User: The target, an RNA polymerase sigma subunit from Myxococcales or possibly one domain of it, is MEAATLEQWYALYGYAVHRRCVRLLQSEAEADDALHEVFLRAWRYAHTLEGEEPLPWLYRIADRHCVDLLRRRARHVPSEDVKGPLPEEASAPDTSEQMHLFGQVLSACKERVRDTAVLYYLDELTQDEVAESLGCSRKTVKERLAQFKAVASRLLTGGRAKRGTG
The starting minibinder is DDDDDDDDRRRRRRRRLRERVDELDDRFRRNGLTASDIAELLNLFLELIVIEDDVGSPSFRIARRLVRRQLRR

Backbone model:
């Protein structure tokens, strides 16, 4: 991963990431610190970003960091280290909820449709902001959101029920 | 063709979804969500996307927050 790429991402996306942190933390000062942490993590993990648009990925880092901070502030009770059972619970390959519908919808969508839906439904961007972030038209954003909803609707009904269209 | 029954059914469904989201949020704050709760949450979020189509609604915001906390990265 190149420092020039990270600098470019900060220039292109730093404002959006900062605004997201401000919305989550409701504090400009905490958002400044969170922004710094987001880009430190981006530096460490950018090599895992294969074919994915940078902004949705940066938002996931920001969300995890900010949510963790909010969780700590919301807990009035101090330490709860006792809550952690054995950390090797995942040593056996248990099939947990791998087939949940949300993951199936994301996997069933093409990458661009998935990215559009994540930015809009999870990341609170307006359709115009999604379009700018992804370098596409607003009409394309609406089309991709419609495609995501069609996949979601199909999977929620357990298949394509004929709706009487002639 | 007016589909008053469809509108009433959608309105009831939206209310039910809102109530379920509020219950899951309360459970999360008290004890966290079980695997069954998470499966229900993810289904509710998809239903809100398909049926409500209003990302600004209180139910959608709550569900979105809960879903983000459950996503694996």
């Amino acid at each position: 991963m190149e420092a020039a790429t990270l600098e470019q991402w900060y220039a292109l996306y730093g404002y959006a990431v900062h605004r997201r942190c401000v919305r989550l933390l409701q504090s400009e000062a905490e958002a400044d610190d969170a922004l710094h942490e987001v880009f430190l993590r981006a530096w460490r993990y950018a090599h895992t970003l294969e074919g994915e648009e940078p902004l949705p990925w940066l938002y996931r880092i920001a969300d995890r960091h900010c949510v963790d901070l909010l969780r700590r502030r919301a807990r009035h009770v101090p330490s709860e280290d006792v809550k952690g059972p054995l950390p090797e619970e995942a040593s056996a390959p248990d099939t947990s909820e791998q087939m949940h519908l949300f993951g199936q919808v994301l996997s069933a969508c093409k990458e661009r449709v998935r990215d559009t839906a994540v930015l809009y439904y999870l990341d609170e961007l307006t359709q115009d902001e999604v379009a700018e972030s992804l370098g596409c038209s607003r009409k394309t954003v609406k089309e991709r959101l419609a495609q995501f909803k069609a996949v979601a609707s199909r999977l929620l009904t357990g298949g394509r029920a004929k709706r009487g269209t002639g | 063709d007016d589909d008053d029954d469809d509108d009433d059914r959608r309105r009831r469904r939206r209310r039910r979804l809102r109530e379920r989201v509020d219950e899951l949020d309360d459970r999360f704050r008290r004890n966290g969500l079980t695997a069954s709760d998470i499966a229900e949450l993810l289904n509710l979020f998809l239903e809100l996307i398909v049926i409500e189509d209003d990302v600004g609604s209180p139910s959608f915001r709550i569900a979105r927050r809960l879903v983000r906390r459950q996503l694996r990265r």
Where do they meet?

Expert: The binder's second helix lies on a largely hydrophobic, helical surface that includes the target's Leu101, Phe102, Val105, Phe148 and Leu156. The following loop and third helix reach the target's Tyr120, Tyr121, Leu122 and Glu124. All structures and outcomes here are computed, with no affinity measurements behind them.

User: Binder Arg64, in helix 3, rests on target Leu122 and forms a salt bridge with Glu124, while binder Leu71 grazes target Phe102. How do R64V and L71F affect complex formation?

Expert: It is predicted to be disfavoured relative to the start. The binder shifts, Val64 touches target Glu124 without pairing charges, and Phe71 only brushes target Tyr15. Losing the polar contact may be the cost.

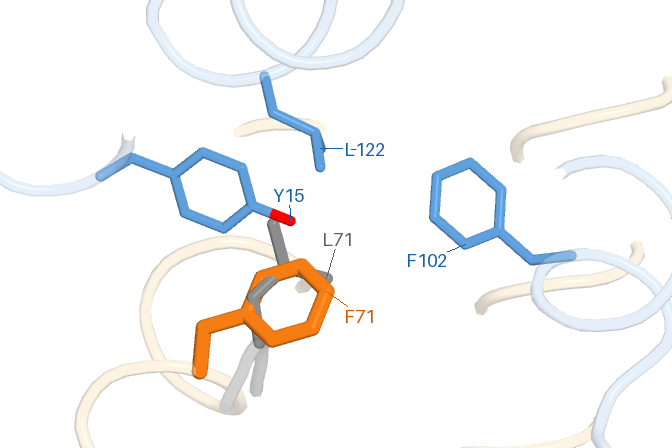
L71F near target Tyr15, Phe102 and Leu122, with the old side chain gray, the new one orange and target residues blue. Throughout, dashed lines are the polar contacts of just the one model drawn; a bond that most other predictions lack is treated as absent in the text.

User: Binder Leu42, in helix 2, sits against target His100 and Phe102. Do L42Q and R64F, which again replaces the salt-bridging arginine, make a better or worse binder?

Expert: A far worse one, by prediction. No reliable pose emerges, so neither change can be blamed alone.

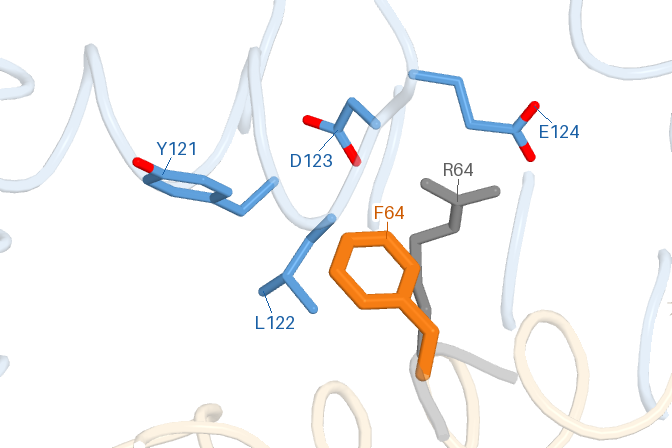
R64F laid onto the earlier pose, beside target Tyr121, Leu122 and Glu124.

User: Binder Phe28, in helix 1, has no steady target contact. Verdict on F28A with R64Q?

Expert: Predicted neutral, so the start stays the best design so far. Ala28 makes no steady contact either. Gln64 touches target Glu124 and hydrogen-bonds to the Tyr121 backbone, which may compensate for the salt bridge.

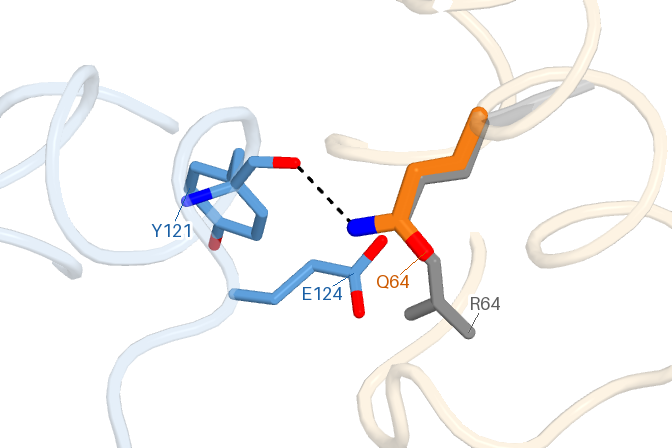
R64Q with target Tyr121 and Glu124.

User: At those same positions, predict the outcome of F28V and R64L.

Expert: Complex formation is predicted to be disfavoured. The pose moves, with Val28 still uninvolved. Leu64 lies against target Leu122 and Glu124, but its side chain cannot hydrogen-bond as glutamine does, suggesting that packing alone is insufficient here.

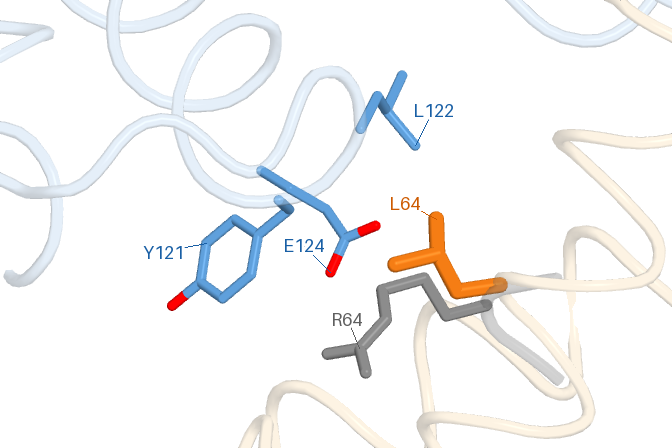
R64L with target Tyr121, Leu122 and Glu124.

User: In helix 2, binder Asn43 skims target Leu101 and Leu156, and binder Phe45 presses on target Tyr121 and Leu122. Better or worse with N43L and F45H?

Expert: Far worse in the prediction, with no dependable pose. A smaller, more polar ring at 45 plausibly suits those hydrophobic neighbours poorly, though Leu43 may contribute.

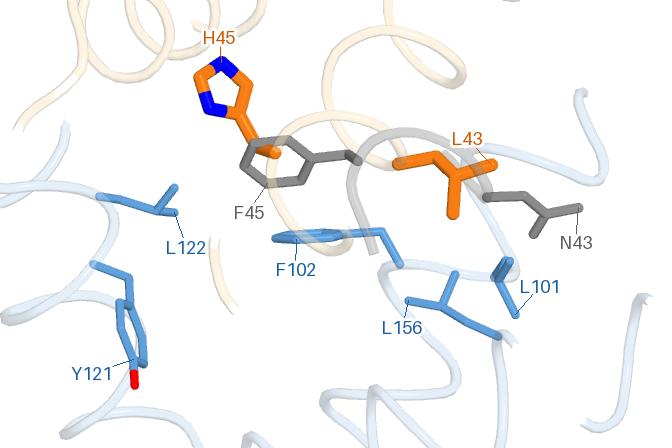
N43L and F45H with target Leu101, Phe102, Tyr121, Leu122 and Leu156.

User: Binder Asp2 has no steady contact, Leu46 nestles among target Leu101, Phe102, Val105 and Leu156, and binder Arg68 hydrogen-bonds to the target's Leu122 backbone. Verdict on D2G, L46T and R68E?

Expert: Predicted detrimental. Thr46 gains a hydrogen bond to the target's Phe102 backbone but loses Val105 and Leu156. Neither Gly2 nor Glu68 engages the target. Threonine probably underfills the hydrophobic patch, and glutamate may be repelled by target Glu124.

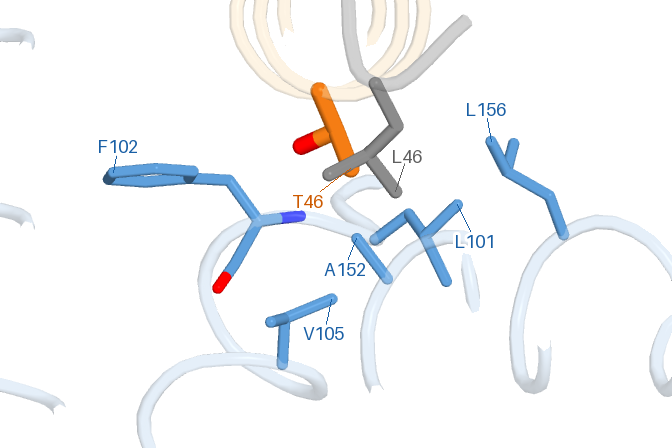
L46T with target Leu101, Phe102, Val105 and Leu156.

User: Binder Ala35 and Ala39 in helix 2 and Arg72 in helix 3 all lack steady contacts. What do A35E, A39Q and R72A do to complex formation?

Expert: It is predicted to be favoured, and this mutant becomes the best design so far. The pose adjusts and Gln39 reaches target His100, while Glu35 and Ala72 make no steady contact. The longer side chain at 39 may extend the interface, but its effect is not isolated.

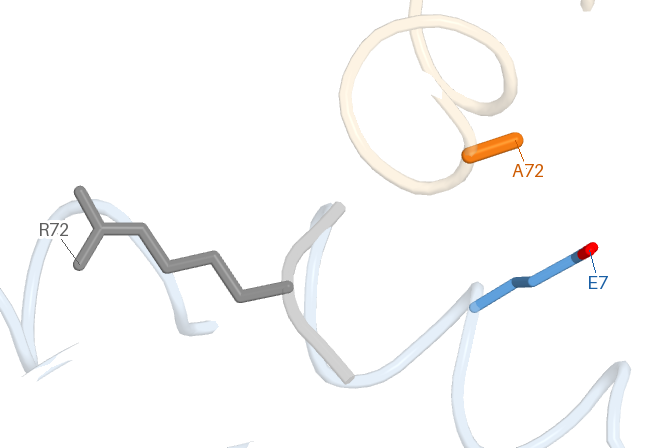
R72A with target Glu7.

User: On that design, binder Phe45 contacts target Phe102, Tyr121 and Leu122, and binder Glu47 leans on target Leu156. Better or worse with F45Q and E47P?

Expert: Predicted far worse, without a trustworthy pose. Glutamine gives up the aromatic packing and proline tends to break helices, so either could be responsible.

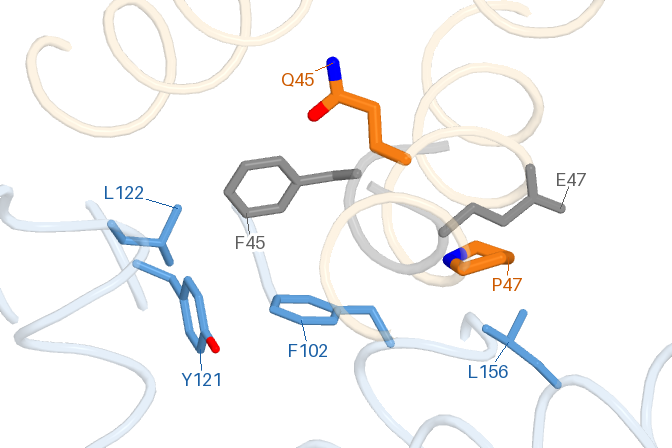
F45Q and E47P laid onto the earlier pose, near target Phe102, Tyr121, Leu122 and Leu156.

User: Binder Glu52 has no steady partner, and Phe45 and Arg64 sit as before. Verdict on F45Y, E52D and R64W?

Expert: Strongly detrimental, as modelled. Tyr45 hydrogen-bonds to the target's Tyr121 backbone and Asp52 pairs with target Lys149, but Trp64 loses target Glu124. The shifted binder also loses its Val55 contact with target Tyr120 and its Phe60 contact with target Tyr121. The new bonds apparently cannot repay that disruption.

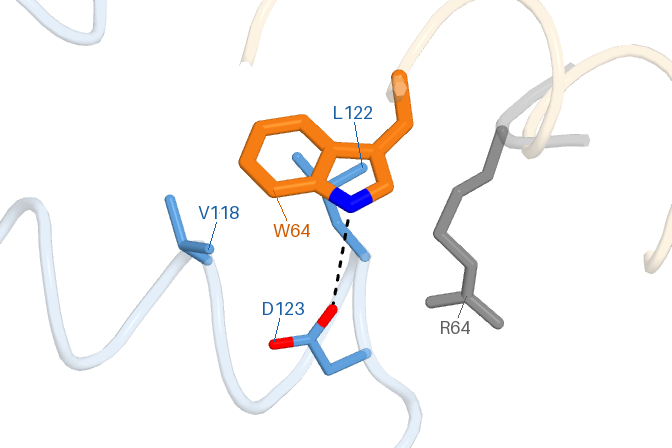
R64W with target Val118, Leu122 and Asp123.

User: Binder Arg64 and Arg68 both pair with target Glu124 at this point, and Arg68 bonds to the target's Leu122 backbone. Predict the outcome of R64N and R68K.

Expert: Complex formation is predicted to be disfavoured. In a shifted pose, Asn64 bonds to the target's Tyr121 and Leu122 backbone, and Lys68 keeps both of its predecessor's interactions. These contacts do not explain the decline.

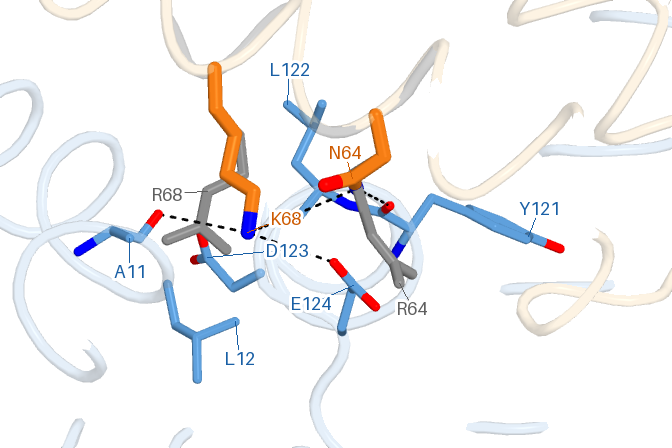
R64N and R68K with target Ala11, Tyr121, Leu122 and Glu124.

User: Binder Leu46 fills the patch around target Phe102, and binder Val50 meets target Ala152 and Ser153. Better or worse with L46F and V50M?

Expert: Far worse, the prediction says. Phe46 keeps the patch and adds target Ala152, while Met50 lies on target Lys149 and Ser153. However, binder Glu47 loses target Leu156 and binder Ile49 loses target Phe148. The extra bulk probably displaces the helix.

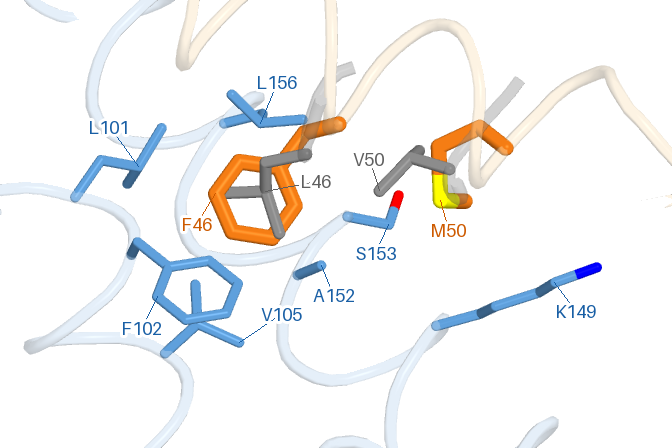
L46F and V50M with target Phe102, Lys149, Ala152, Ser153 and Leu156.

User: In helix 3, binder Phe60 rests on target Tyr121, and binder Leu71 grazes target Ala11. Verdict on F60Y and L71Q?

Expert: Predicted to be strongly detrimental. The binder moves, Tyr60 adds a hydrogen bond to the target's Tyr121 backbone, and Gln71 meets target Tyr15. Nothing in those contacts accounts for so large a drop.

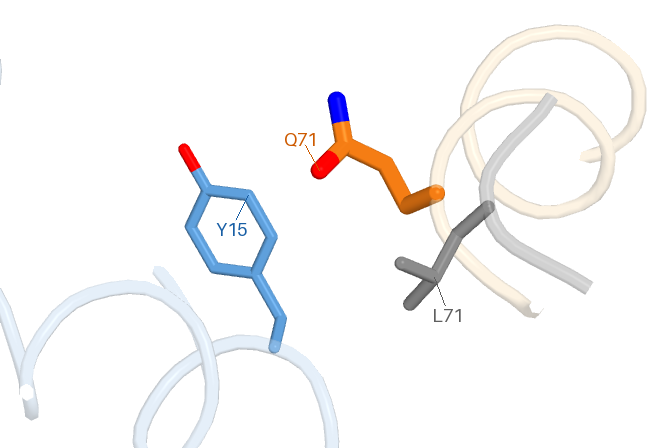
L71Q with target Tyr15.

User: Binder Leu42 now only brushes target Phe102, and binder Arg69, in helix 3, has no steady contact. How do L42S and R69A affect complex formation?

Expert: It is predicted to be favoured, making this the best design so far. Ser42 hydrogen-bonds to the target backbone at Met99, Leu101 and Phe102, while Ala69 skims target Leu12. In the shifted pose, binder Ile38 gains target His100 and binder Val67 gains target Met99. A small hydroxyl side chain probably lets the helix settle close to that backbone.

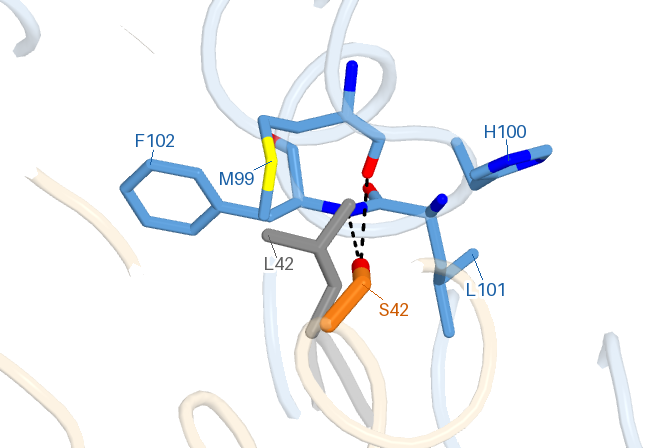
L42S with target Met99, His100, Leu101 and Phe102.

User: Ser42 holds those bonds, the binder's loop residue Val55 touches target Tyr120 and Tyr121, and binder Arg61 pairs with target Glu53. Better or worse with S42W, V55W and R61N?

Expert: Predicted far worse. Trp42 lies on target Phe102 and Leu122 without the backbone bonds, Trp55 keeps both tyrosines, and Asn61 loses the salt bridge. Binder Glu35 and Ile38 let go of target His100, consistent with a bulky residue at 42 prying that end away.

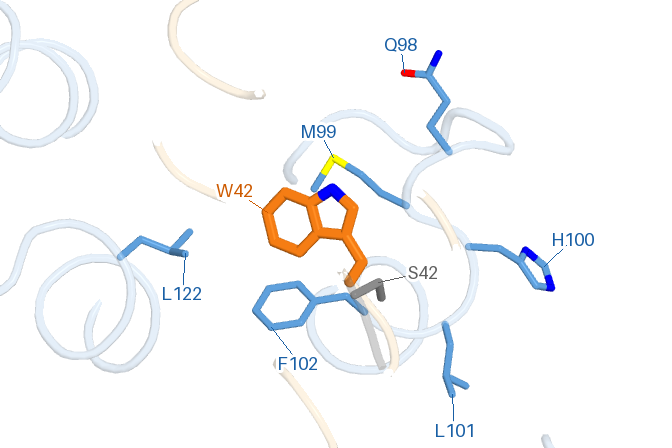
S42W with target Met99, His100, Leu101, Phe102 and Leu122.

User: Binder Ile38, in helix 2, covers target Met99 and His100, Glu47 touches target Leu156, and Arg64 pairs with target Glu124. Verdict on I38E, E47Y and R64F?

Expert: Strongly detrimental by prediction, with no credible pose. Putting a charge against target Met99 and removing the salt bridge are both plausible causes.

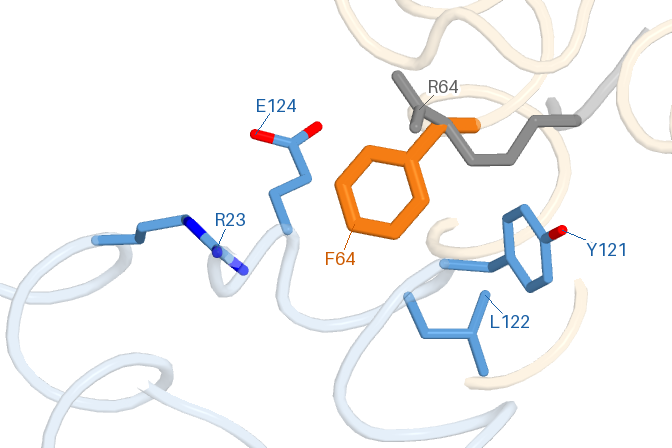
R64F with target Arg23, Tyr121, Leu122 and Glu124.

User: Binder Leu41, in helix 2, lightly touches target Met99. Predict the outcome of L41H with E47N, beside target Leu156.

Expert: Complex formation is predicted to be strongly disfavoured, and the pose is unreliable. Such modest original contacts explain little, though both replacements could weaken the helix.

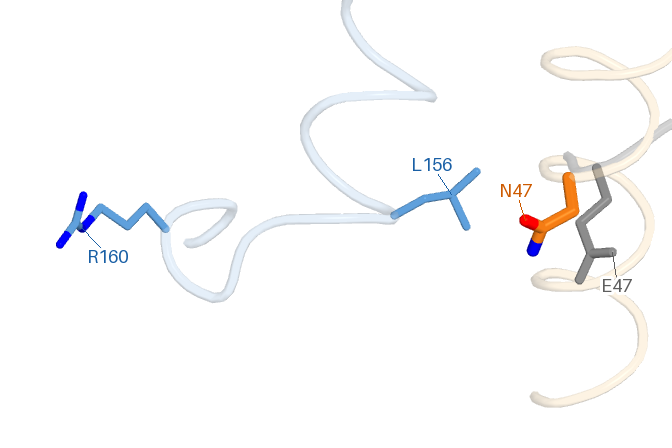
E47N with target Leu156 and Arg160.

User: Binder Ile49, in helix 2, sits against target Tyr121, Phe148 and Lys149, with Ile38 and Arg64 placed as before. Better or worse with I38W, I49E and R64H?

Expert: Far worse as computed, with no convincing pose. Burying glutamate against aromatic rings is likely costly, although the other changes also disturb contacting residues.

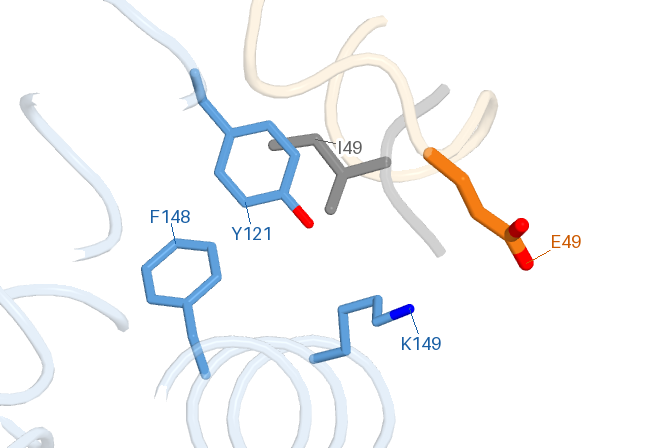
I49E laid onto the earlier pose, near target Tyr121, Phe148 and Lys149.

User: Binder Asn43 skims target Leu101 and Leu156, and binder Arg65, in helix 3, lies on target Leu12. Verdict on N43T and R65S?

Expert: Predicted beneficial, giving a new best design so far. Thr43 keeps the same light contacts, and Ser65 grazes target Arg20. As the pose adjusts, binder Arg68 trades packing on target Tyr13 for Leu122. That reseating may help, but the contacts offer no clear explanation.

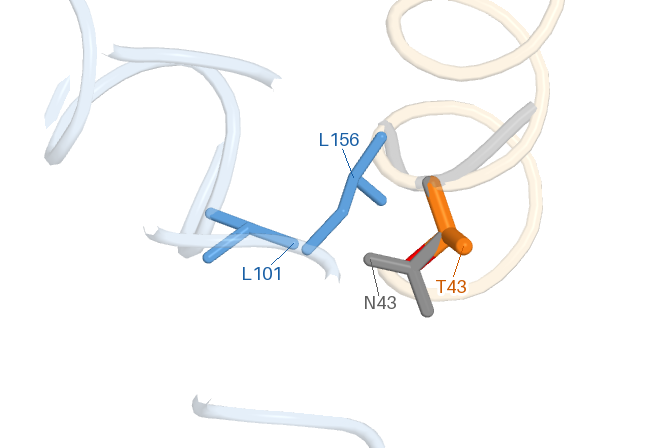
N43T with target Leu101 and Leu156.

User: Binder Gln39 rests on target His100, and binder Arg61 now just brushes target Arg60. What do Q39N and R61W do to complex formation?

Expert: It is predicted to be disfavoured. Trp61 gains the target's Arg41, Ile61 and Arg64, but the shorter Asn39 scarcely reaches target His100, and binder Ser42 loses its bond to target Met99. The new contacts may come at the expense of the established ones.

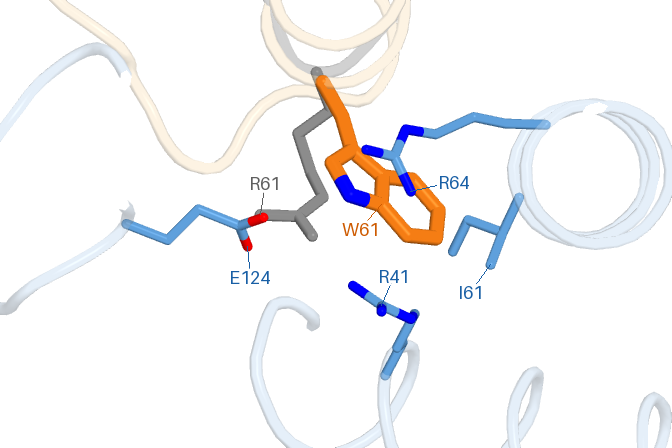
R61W with the target's Arg41, Ile61, Arg64 and Glu124.

User: Which design is best overall, and what does this target want?

Expert: The best carries A35E, A39Q, L42S, N43T, R65S, R69A and R72A, and is predicted to be far better than the start, with a confidently modelled interface. Its sequence is DDDDDDDDRRRRRRRRLRERVDELDDRFRRNGLTESDIQELSTLFLELIVIEDDVGSPSFRIARSLVRAQLAR

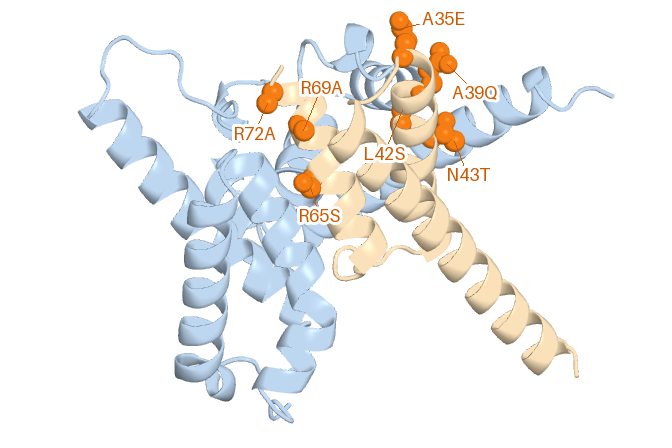
The final complex, with the target pale blue, the binder pale orange and changed side chains as orange spheres.

Every mutant combines changes, so the lessons for single positions are inferences. The predictions favour a closely fitted hydrophobic face on binder helix 2: Phe45 on target Phe102 and Leu122, Leu46 in the patch around target Val105, Ile49 on target Tyr121 and Phe148, and Val50 on target Ala152. Binder Val55 and Phe60 also cover target Tyr121.

Around that core, they favour a small hydrogen-bonding serine at binder position 42, Ile38 against target Met99, and Glu35 and Gln39 reaching target His100. Binder Asp53 pairs with target Lys149, and binder Arg64 and Arg68 with target Glu124, although glutamine appears tolerable at 64.

They argue against polar replacements in the core, extra bulk at binder positions 42, 46 and 50, and hydrophobic or aromatic residues at 64. Binder Glu47 is also worth keeping, since every mutant replacing it is predicted to be far worse.